Biochemist: The target is a serine/threonine protein phosphatase from Actinomycetes: MASRFEHRRPEDNEHVGYIELNDDGLFVPFNLLQQPTGEPMELDEAEELLNAAGLKNLAEEWILTNEDGSTTRVRIQEVTRESVVVALALDSETVAKALDLTKSIELQLPTDRLQPST

The starting nanobody, numbered sequentially like the target, is: QVQLVESGGALVQPGGSLRLSCAASGFTLTNTSDRWYRQAPGKEREWVAGISARRGRTSYEDSVEGRFTISRDDARNTVYLQMNSLKPEDTAVYYCTKIWSDTERGIIDVYWGQGTQVTVSS

Predicted structure:
Amino acid sequence: MASRFEHRRPEDNEHVGYIELNDDGLFVPFNLLQQPTGEPMELDEAEELLNAAGLKNLAEEWILTNEDGSTTRVRIQEVTRESVVVALALDSETVAKALDLTKSIELQLPTDRLQPST
Amino acid sequence: QVQLVESGGALVQPGGSLRLSCAASGFTLTNTSDRWYRQAPGKEREWVAGISARRGRTSYEDSVEGRFTISRDDARNTVYLQMNSLKPEDTAVYYCTKIWSDTERGIIDVYWGQGTQVTVSS
């Protein structure tokens, strides 16, 4: 059974991700959405990777895969260990009046329905 | 809900300067990690600058380093972007984002602004 523990950046004590020791004695870095961000590596490497990434990806746009297979651009509003809340990221030319643009969607973590837009 | 409001965008000639502001309304946010992004028409949004929570360490995208300065006034709950030596390629909508952590409840909240237009044109 793997234990995934919070990693905090030493310079400012920000929670920047998680690290998990695998069965081979190596460490896998995870972002705050509990997605792996690297291959298994040494602890120092995993820590440096997460420290450098910081909170950057929380302030990016993401691609949500809908149940019908279509995709929607979203932005993150809130993250906990167990969930993520996202809302539509719309440009000014594609606003659909039938949709509530302030409506948020909560997903349980981990999820394979969210990927970075870049 | 907390809303971020950017201001200071304008039309300016190449070589000019602008100062953007981003303030949270209705709620005091302290110890946030703050960022500026920009997006030109038809292009992907790109990160411009960041300032860390607590210590206020700054970082910049290569093309703006030396020209732009991010700063934060915690008393006014406001983050700024001073933009000097502006170039036509700096034309974009500029957005701010504030990231706030509640370490006791294990919650990270991300706040977004609506953007302010900066146009650099001769």

Structural biologist: Every structure and every effect on binding here comes from computation, not experiment.

Biochemist: The first step swaps binder Arg35 to His, Thr97 to Leu, Ile107 to Phe and Val110 to Tyr. The first three touch target Lys56, Ala59 and Glu78, respectively. Val110, in CDR3, rests against target Leu58, Ile76 and Gln77, pairing backbones with Gln77. In the model, does this tighten or loosen the complex?

Structural biologist: It loosens the modelled complex greatly, leaving no reliable pose, so the starting design remains our template. Tyrosine may be too large for the valine's site, but any of the swaps could be responsible.

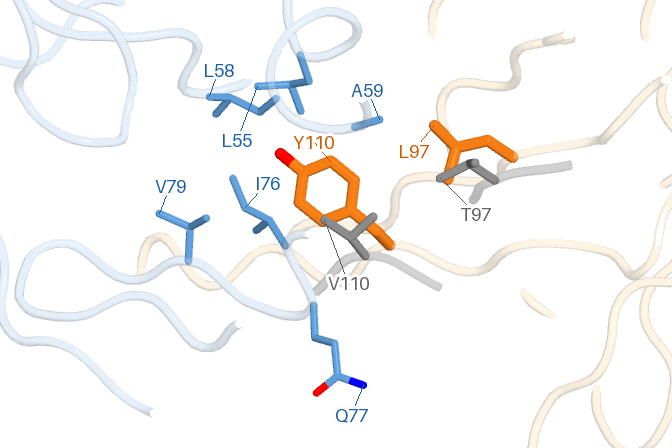
Val110 to Tyr and Thr97 to Leu near target Leu58, Ala59 and Ile76, with old side chains gray, new ones orange and target residues blue. Only one of the repeated predictions is pictured each time, with dashes for its possible hydrogen bonds; the discussion ignores those that don't recur across predictions.

Biochemist: Next come Ser52 to Asn, Arg55 to Leu and Gly106 to Phe. In CDR2, Ser52 grazes target Arg9 and Asp12, and Arg55 hydrogen-bonds to the backbone of target Glu11. Gly106 in CDR3 skims target Val79, Thr80 and Arg81. Does the nanobody bind better?

Structural biologist: No, it is predicted to bind far worse, and the template stays. There is no trustworthy pose to inspect, though a phenyl ring replacing glycine could crowd the loop.

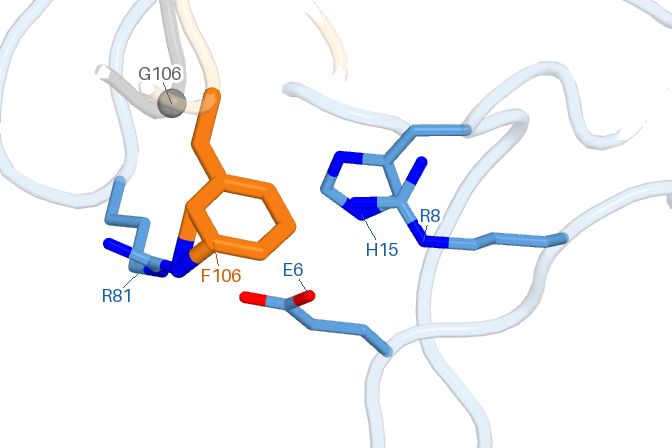
Gly106 to Phe beside target Glu6, Arg8, His15 and Arg81.

Biochemist: Now Arg35 to Lys, Ile99 to Ala and Ile108 to Asn. Arg35 meets target Lys56, and Ile99 meets target Leu55 and Leu58. Ile108 lies against target Leu32 and Leu58 and pairs backbones with Val79. Briefly, the effect on binding?

Structural biologist: They impair it severely in the prediction and are dropped. The model cannot place the binder with confidence, plausibly because losing both isoleucines strips hydrophobic cover from the target's leucines.

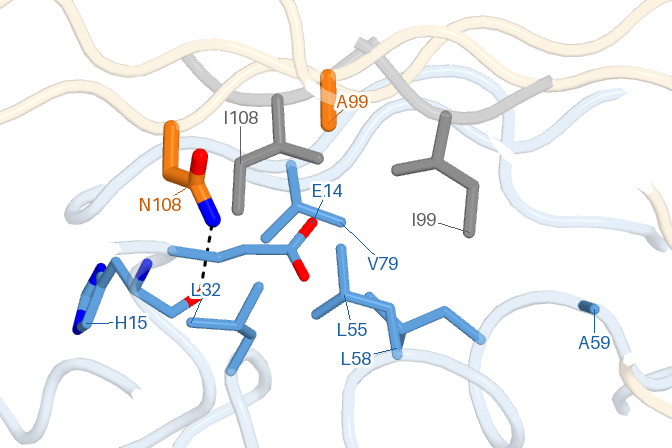
Ile108 to Asn and Ile99 to Ala near target Leu32, Leu55 and Leu58.

Biochemist: Take Ile108 to Tyr alone, at that same site on target Leu32 and Leu58. What is your best estimate: does it strengthen, weaken or preserve binding?

Structural biologist: It strengthens predicted binding and enters the template. Tyr108 keeps the isoleucine's contacts, reaches target Leu55 and His15, and hydrogen-bonds to that histidine's side chain and backbone. Binder Arg105 also gains a backbone hydrogen bond to target Arg81. Tyrosine seems to suit a greasy patch with a polar rim, offering a ring for one and a hydroxyl for the other.

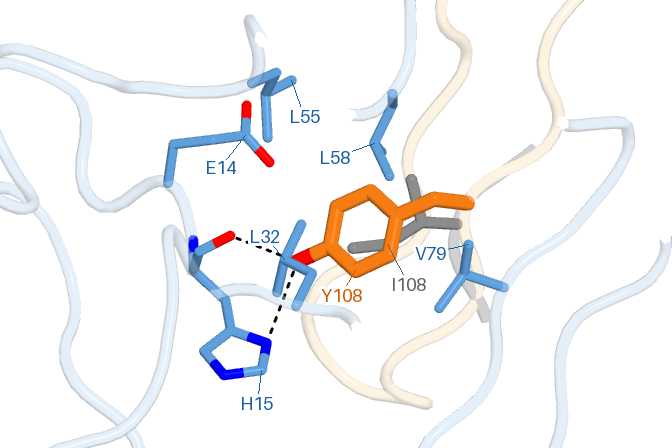
Ile108 to Tyr among target His15, Leu32, Leu55, Leu58 and Val79.

Biochemist: Then Ser33 to Tyr, Arg55 to Tyr, Arg105 to Gln and Tyr108 to Gln. Ser33 brushes target Leu55, the arginines bond to target Glu11 and Arg81, and Tyr108 spans target His15 and the leucines. Is the complex tighter or looser?

Structural biologist: Much looser in the model, with no dependable pose, so we keep the template. Glutamine probably cannot replace the ring's packing at 108, although this step doesn't isolate that.

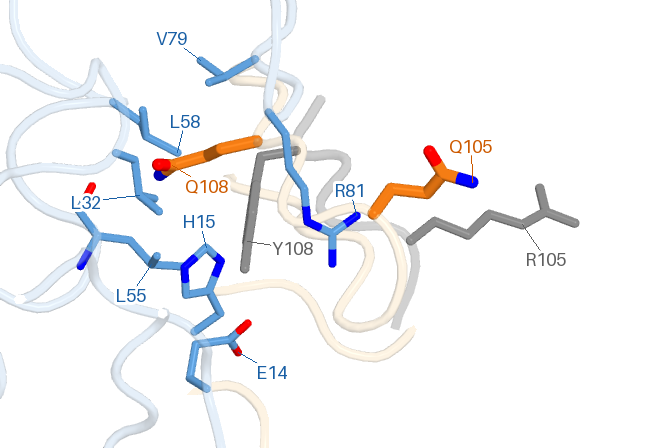
Tyr108 to Gln and Arg105 to Gln, overlaid on the template's pose, near target His15, Leu32, Leu58 and Arg81.

Biochemist: What about Ile99 to Gln, Thr103 to Asp and Val110 to Leu? Ile99 and Val110 both lean on target Leu58, while Thr103 hydrogen-bonds to target Arg8 and touches Glu14. Does binding go up?

Structural biologist: No, predicted binding falls sharply, and none is kept. Without a credible pose I can only suggest causes: a polar group on the leucines, an acid beside target Glu14, or extra length at binder position 110.

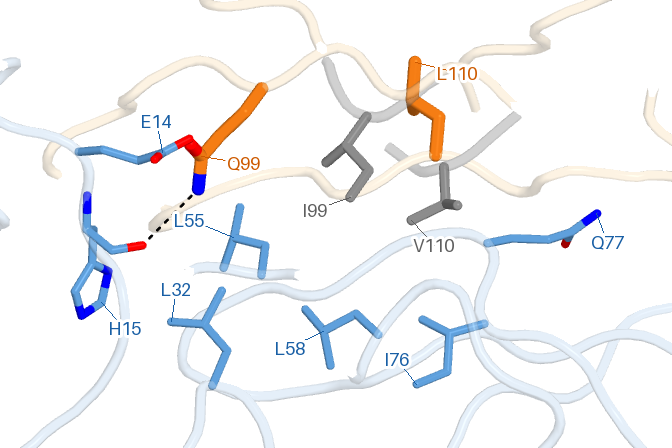
Val110 to Leu and Ile99 to Gln near target Leu55, Leu58, Ile76 and Gln77.

Biochemist: Consider Ile99 to Leu, Arg105 to Leu and Tyr108 to Phe. Ile99 and Tyr108 cover the target's leucines, Tyr108 also bonds to target His15, and Arg105's backbone bonds to target Arg81. In brief, what happens to binding?

Structural biologist: It is badly impaired in the prediction, and the template stands. No convincing pose emerges. Phenylalanine lacks the hydroxyl for bonding to target His15, but so does the starting isoleucine, so the other swaps may well contribute.

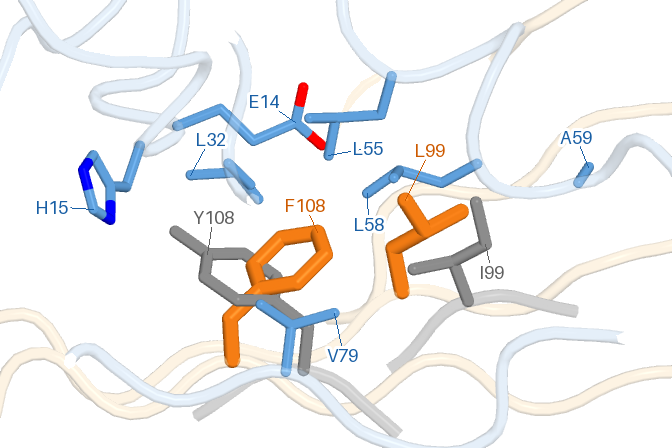
Tyr108 to Phe and Ile99 to Leu near target His15, Leu32, Leu55 and Leu58.

Biochemist: Next are Ala53 to His, Glu104 to Trp, Gly106 to Val and Val110 to Phe. Ala53 hardly reaches target Glu14, Glu104 and Gly106 graze target Arg81, and Val110 sits against target Leu58 and Ile76. Would you estimate stronger, weaker or preserved binding?

Structural biologist: Far weaker, by this computed estimate, so nothing carries forward. The binder's placement is uncertain. Every set that enlarges Val110 has fared poorly, which suggests a snug site, though other swaps always come along.

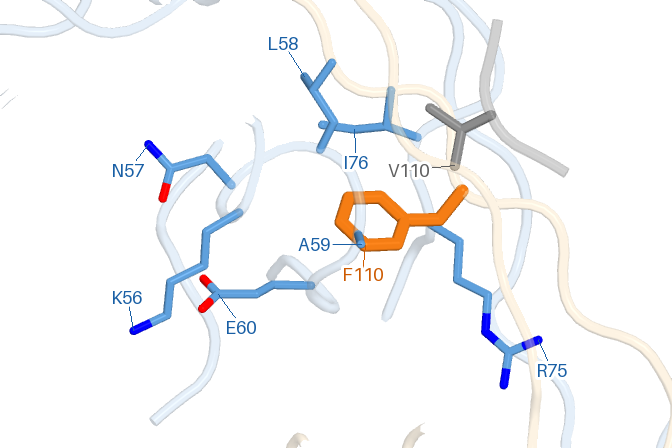
Val110 to Phe, overlaid on the template's pose, near target Leu58, Ala59, Arg75 and Ile76.

Biochemist: Now Ser52 to Asp, Arg55 to Leu and Asp102 to Asn. Only Arg55 has a steady contact, with the backbone of target Glu11. Does the modelled complex tighten or loosen?

Structural biologist: It tightens in the model, and all three join the template. Binder Leu55 lies against target Glu11 and Asp12, Asn102 makes no lasting contact, and Asp52 sits near the like charge of target Asp12. Elsewhere, binder Arg45 gains a salt bridge to target Glu61, while binder Arg54 and Ile99 reach target Asp12 and Ala59, respectively. The contacts don't single out a cause. Arg55 to Leu also belongs to an earlier rejected set, so a poor combination need not condemn each member.

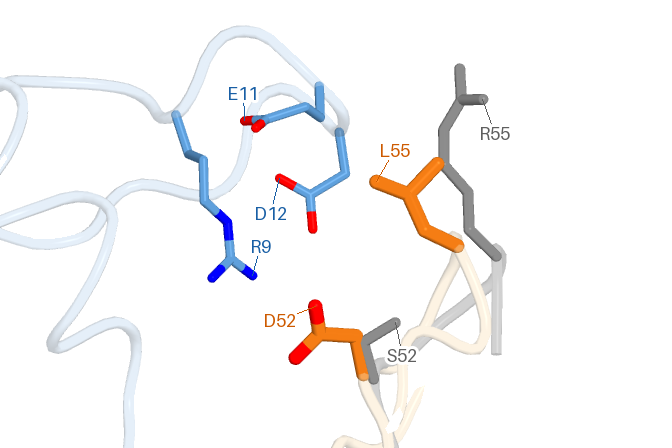
Arg55 to Leu and Ser52 to Asp beside target Arg9, Glu11 and Asp12.

Biochemist: Take Tyr108 to Asn by itself. The tyrosine bonds to target His15 and Val79 and covers target Leu32, Leu55 and Leu58. Does that bind better?

Structural biologist: No, predicted binding is far worse, so Tyr108 stays. Asn108 holds no steady contact, the pose shifts, and binder Arg54 and Arg57 lose salt bridges to target Glu14 and Glu11. Position 108 appears to anchor the interface, and asparagine is probably too short and polar for the job.

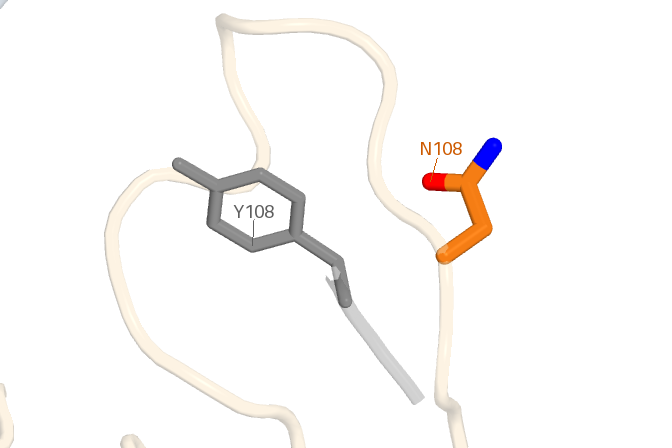
Tyr108 to Asn, with the template overlaid on the new pose and no target residue near enough to draw.

Biochemist: Then binder Ser33 to Ala, Leu55 to Tyr, Arg57 to His and Gly106 to Arg. Ser33 and Gly106 only skim the target, binder Leu55 touches target Glu11 and Asp12, and Arg57 forms a salt bridge with that Glu11, near target Arg9. The short answer on binding?

Structural biologist: Heavily impaired, as computed, and the template is unchanged. No pose is reliable. Losing the salt bridge, or putting arginine near target Arg81, could each be costly.

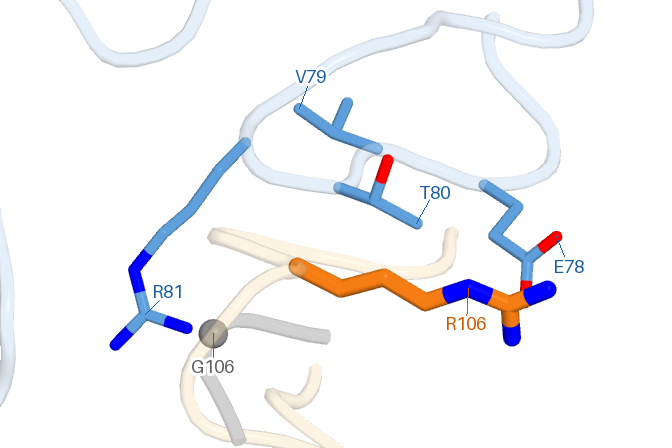
Gly106 to Arg, overlaid on the template's pose, beside target Glu78, Val79, Thr80 and Arg81.

Biochemist: How about Ile107 to Leu, where the isoleucine rests on target Glu78? Do you expect it to strengthen, weaken or preserve binding?

Structural biologist: It roughly preserves predicted binding, so the template keeps Ile107. Leu107 touches target His15, Val79, Thr80 and Arg81 and pairs backbones with Val79. However, binder Arg45 loses its bridge to target Glu61, Ile99 leaves target Ala59, and Thr103 loses its backbone bond to target Arg8. The gains and losses seem to cancel.

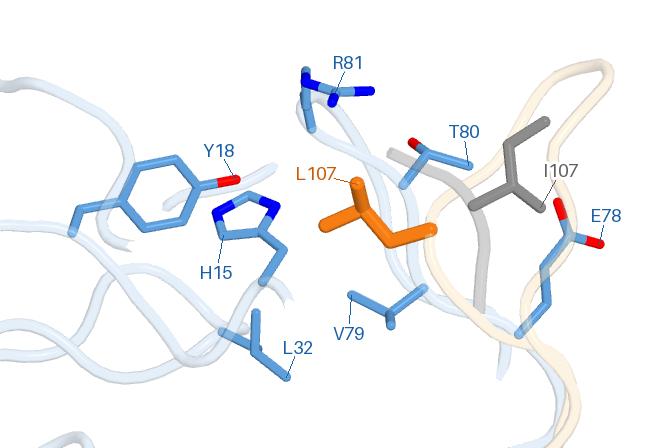
Ile107 to Leu near target His15, Glu78, Val79, Thr80 and Arg81.

Biochemist: Now binder Leu55 to Gly, removing the side chain that meets target Glu11 and Asp12. Tighter or looser?

Structural biologist: Neither; the modelled complex is about as tight, and leucine stays. Glycine has no steady contact, so the leucine's packing against those acidic residues probably adds little.

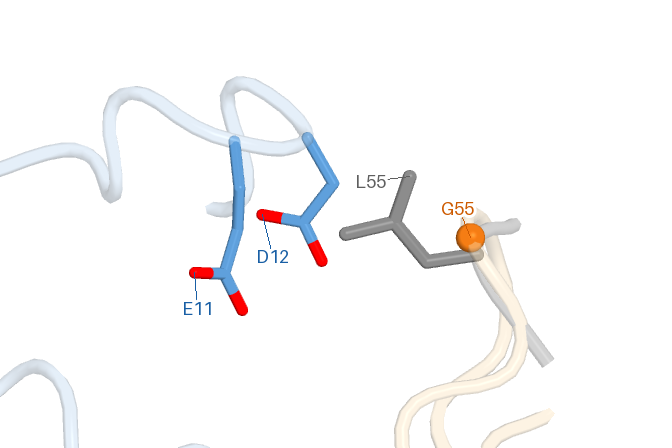
Binder Leu55 to Gly beside target Glu11 and Asp12.

Biochemist: Next, binder Leu55 to Phe, Thr97 to Asp and Arg105 to Phe. The leucine touches target Glu11 and Asp12, Thr97 touches target Ala59, and Arg105's backbone bonds to target Arg81. Is binding any better?

Structural biologist: No, it is predicted to be much worse, and the set is discarded. The model finds no secure placement. Burying a charge against target Ala59 is one possible cause, but I can't separate it from the new rings.

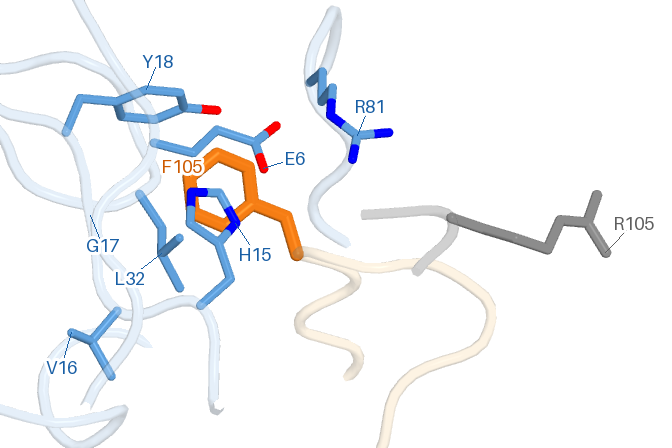
Arg105 to Phe, overlaid on the template's pose, near target His15, Tyr18, Leu32 and Arg81.

Biochemist: Consider Asn31 to Tyr, Ala53 to His, Gly106 to Ser and Asp109 to Arg. The first two have no steady contact, Gly106 skims target Val79 through Arg81, and Asp109 presses against the like charge of target Glu78. Briefly, binding?

Structural biologist: It improves in the prediction, and all four enter the template. Arg109 forms a salt bridge with target Glu78, and Ser106 hydrogen-bonds to target His15 and Arg81, while Tyr31 and His53 make no lasting contact. Nearby, binder Thr103 trades a hydrogen bond to target Arg8 for one to Glu14, Ile107 moves to target Thr80, and Ile99 leaves target Leu58. Turning repulsion into attraction and fitting a small polar group at 106 are both plausible reasons, though neither is tested alone.

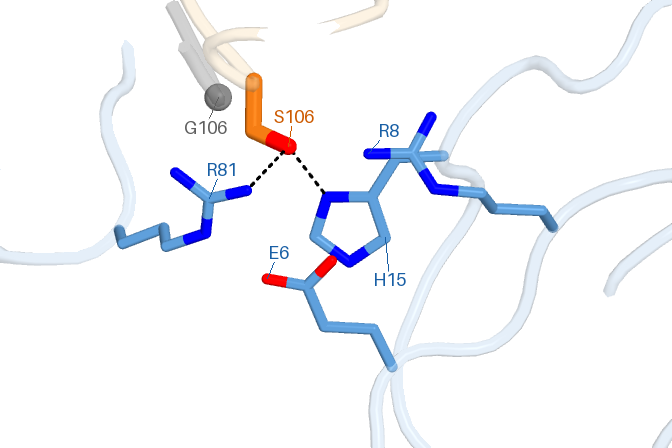
Gly106 to Ser among target Glu6, Arg8, His15 and Arg81.

Biochemist: And Thr103 to Ser? The threonine hydrogen-bonds to target Glu14 and, through its backbone, to target Arg8. Is binding strengthened, weakened or preserved, by your estimate?

Structural biologist: About preserved, as modelled, so Thr103 stays. Serine keeps those bonds and adds others to target Arg8 and the backbones of target Asn13 and His15. Such bonds may gain little because they replace bonds to water.

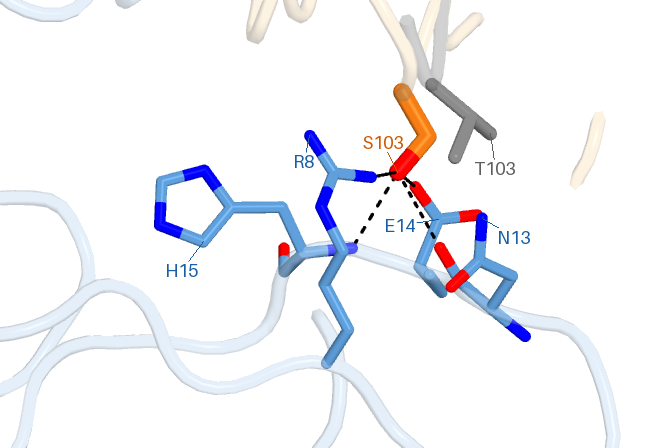
Thr103 to Ser beside target Arg8, Asn13, Glu14 and His15.

Biochemist: Which design comes out best overall?

Structural biologist: The one carrying Asn31 to Tyr, Ser52 to Asp, Ala53 to His, Arg55 to Leu, Asp102 to Asn, Gly106 to Ser, Ile108 to Tyr and Asp109 to Arg. Its interface is confidently modelled, and it is predicted to bind far better than the start: QVQLVESGGALVQPGGSLRLSCAASGFTLTYTSDRWYRQAPGKEREWVAGIDHRLGRTSYEDSVEGRFTISRDDARNTVYLQMNSLKPEDTAVYYCTKIWSNTERSIYRVYWGQGTQVTVSS

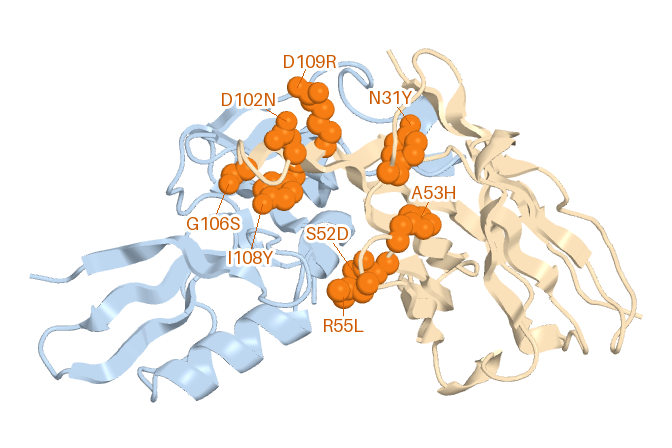
The whole final complex, with the target pale blue, the binder pale orange and side chains that differ from the start as orange spheres.

Biochemist: So what does this target want from a binder?

Structural biologist: The predictions favor a CDR3 that pairs backbones with target Gln77 and Val79 while covering target Leu32, Leu55 and Leu58. Tyrosine at binder position 108 has the clearest support, combining hydrophobic packing with a bond to target His15. Evidence from combined swaps also favors keeping Ile99 and a compact Val110, with a small polar residue at 106 and a positive charge at 109 facing target Glu78. Around that core, binder Tyr37 and Trp112 rest on target Ala59, and binder Arg45, Arg54 and Arg57 pair with target glutamates.

Binder positions 55, 103 and 107 tolerate the single swaps tried without clear gain. The predictions argue most directly against a short polar residue at 108, and more tentatively against bulk at 106 or 110 and a small or polar residue at 99.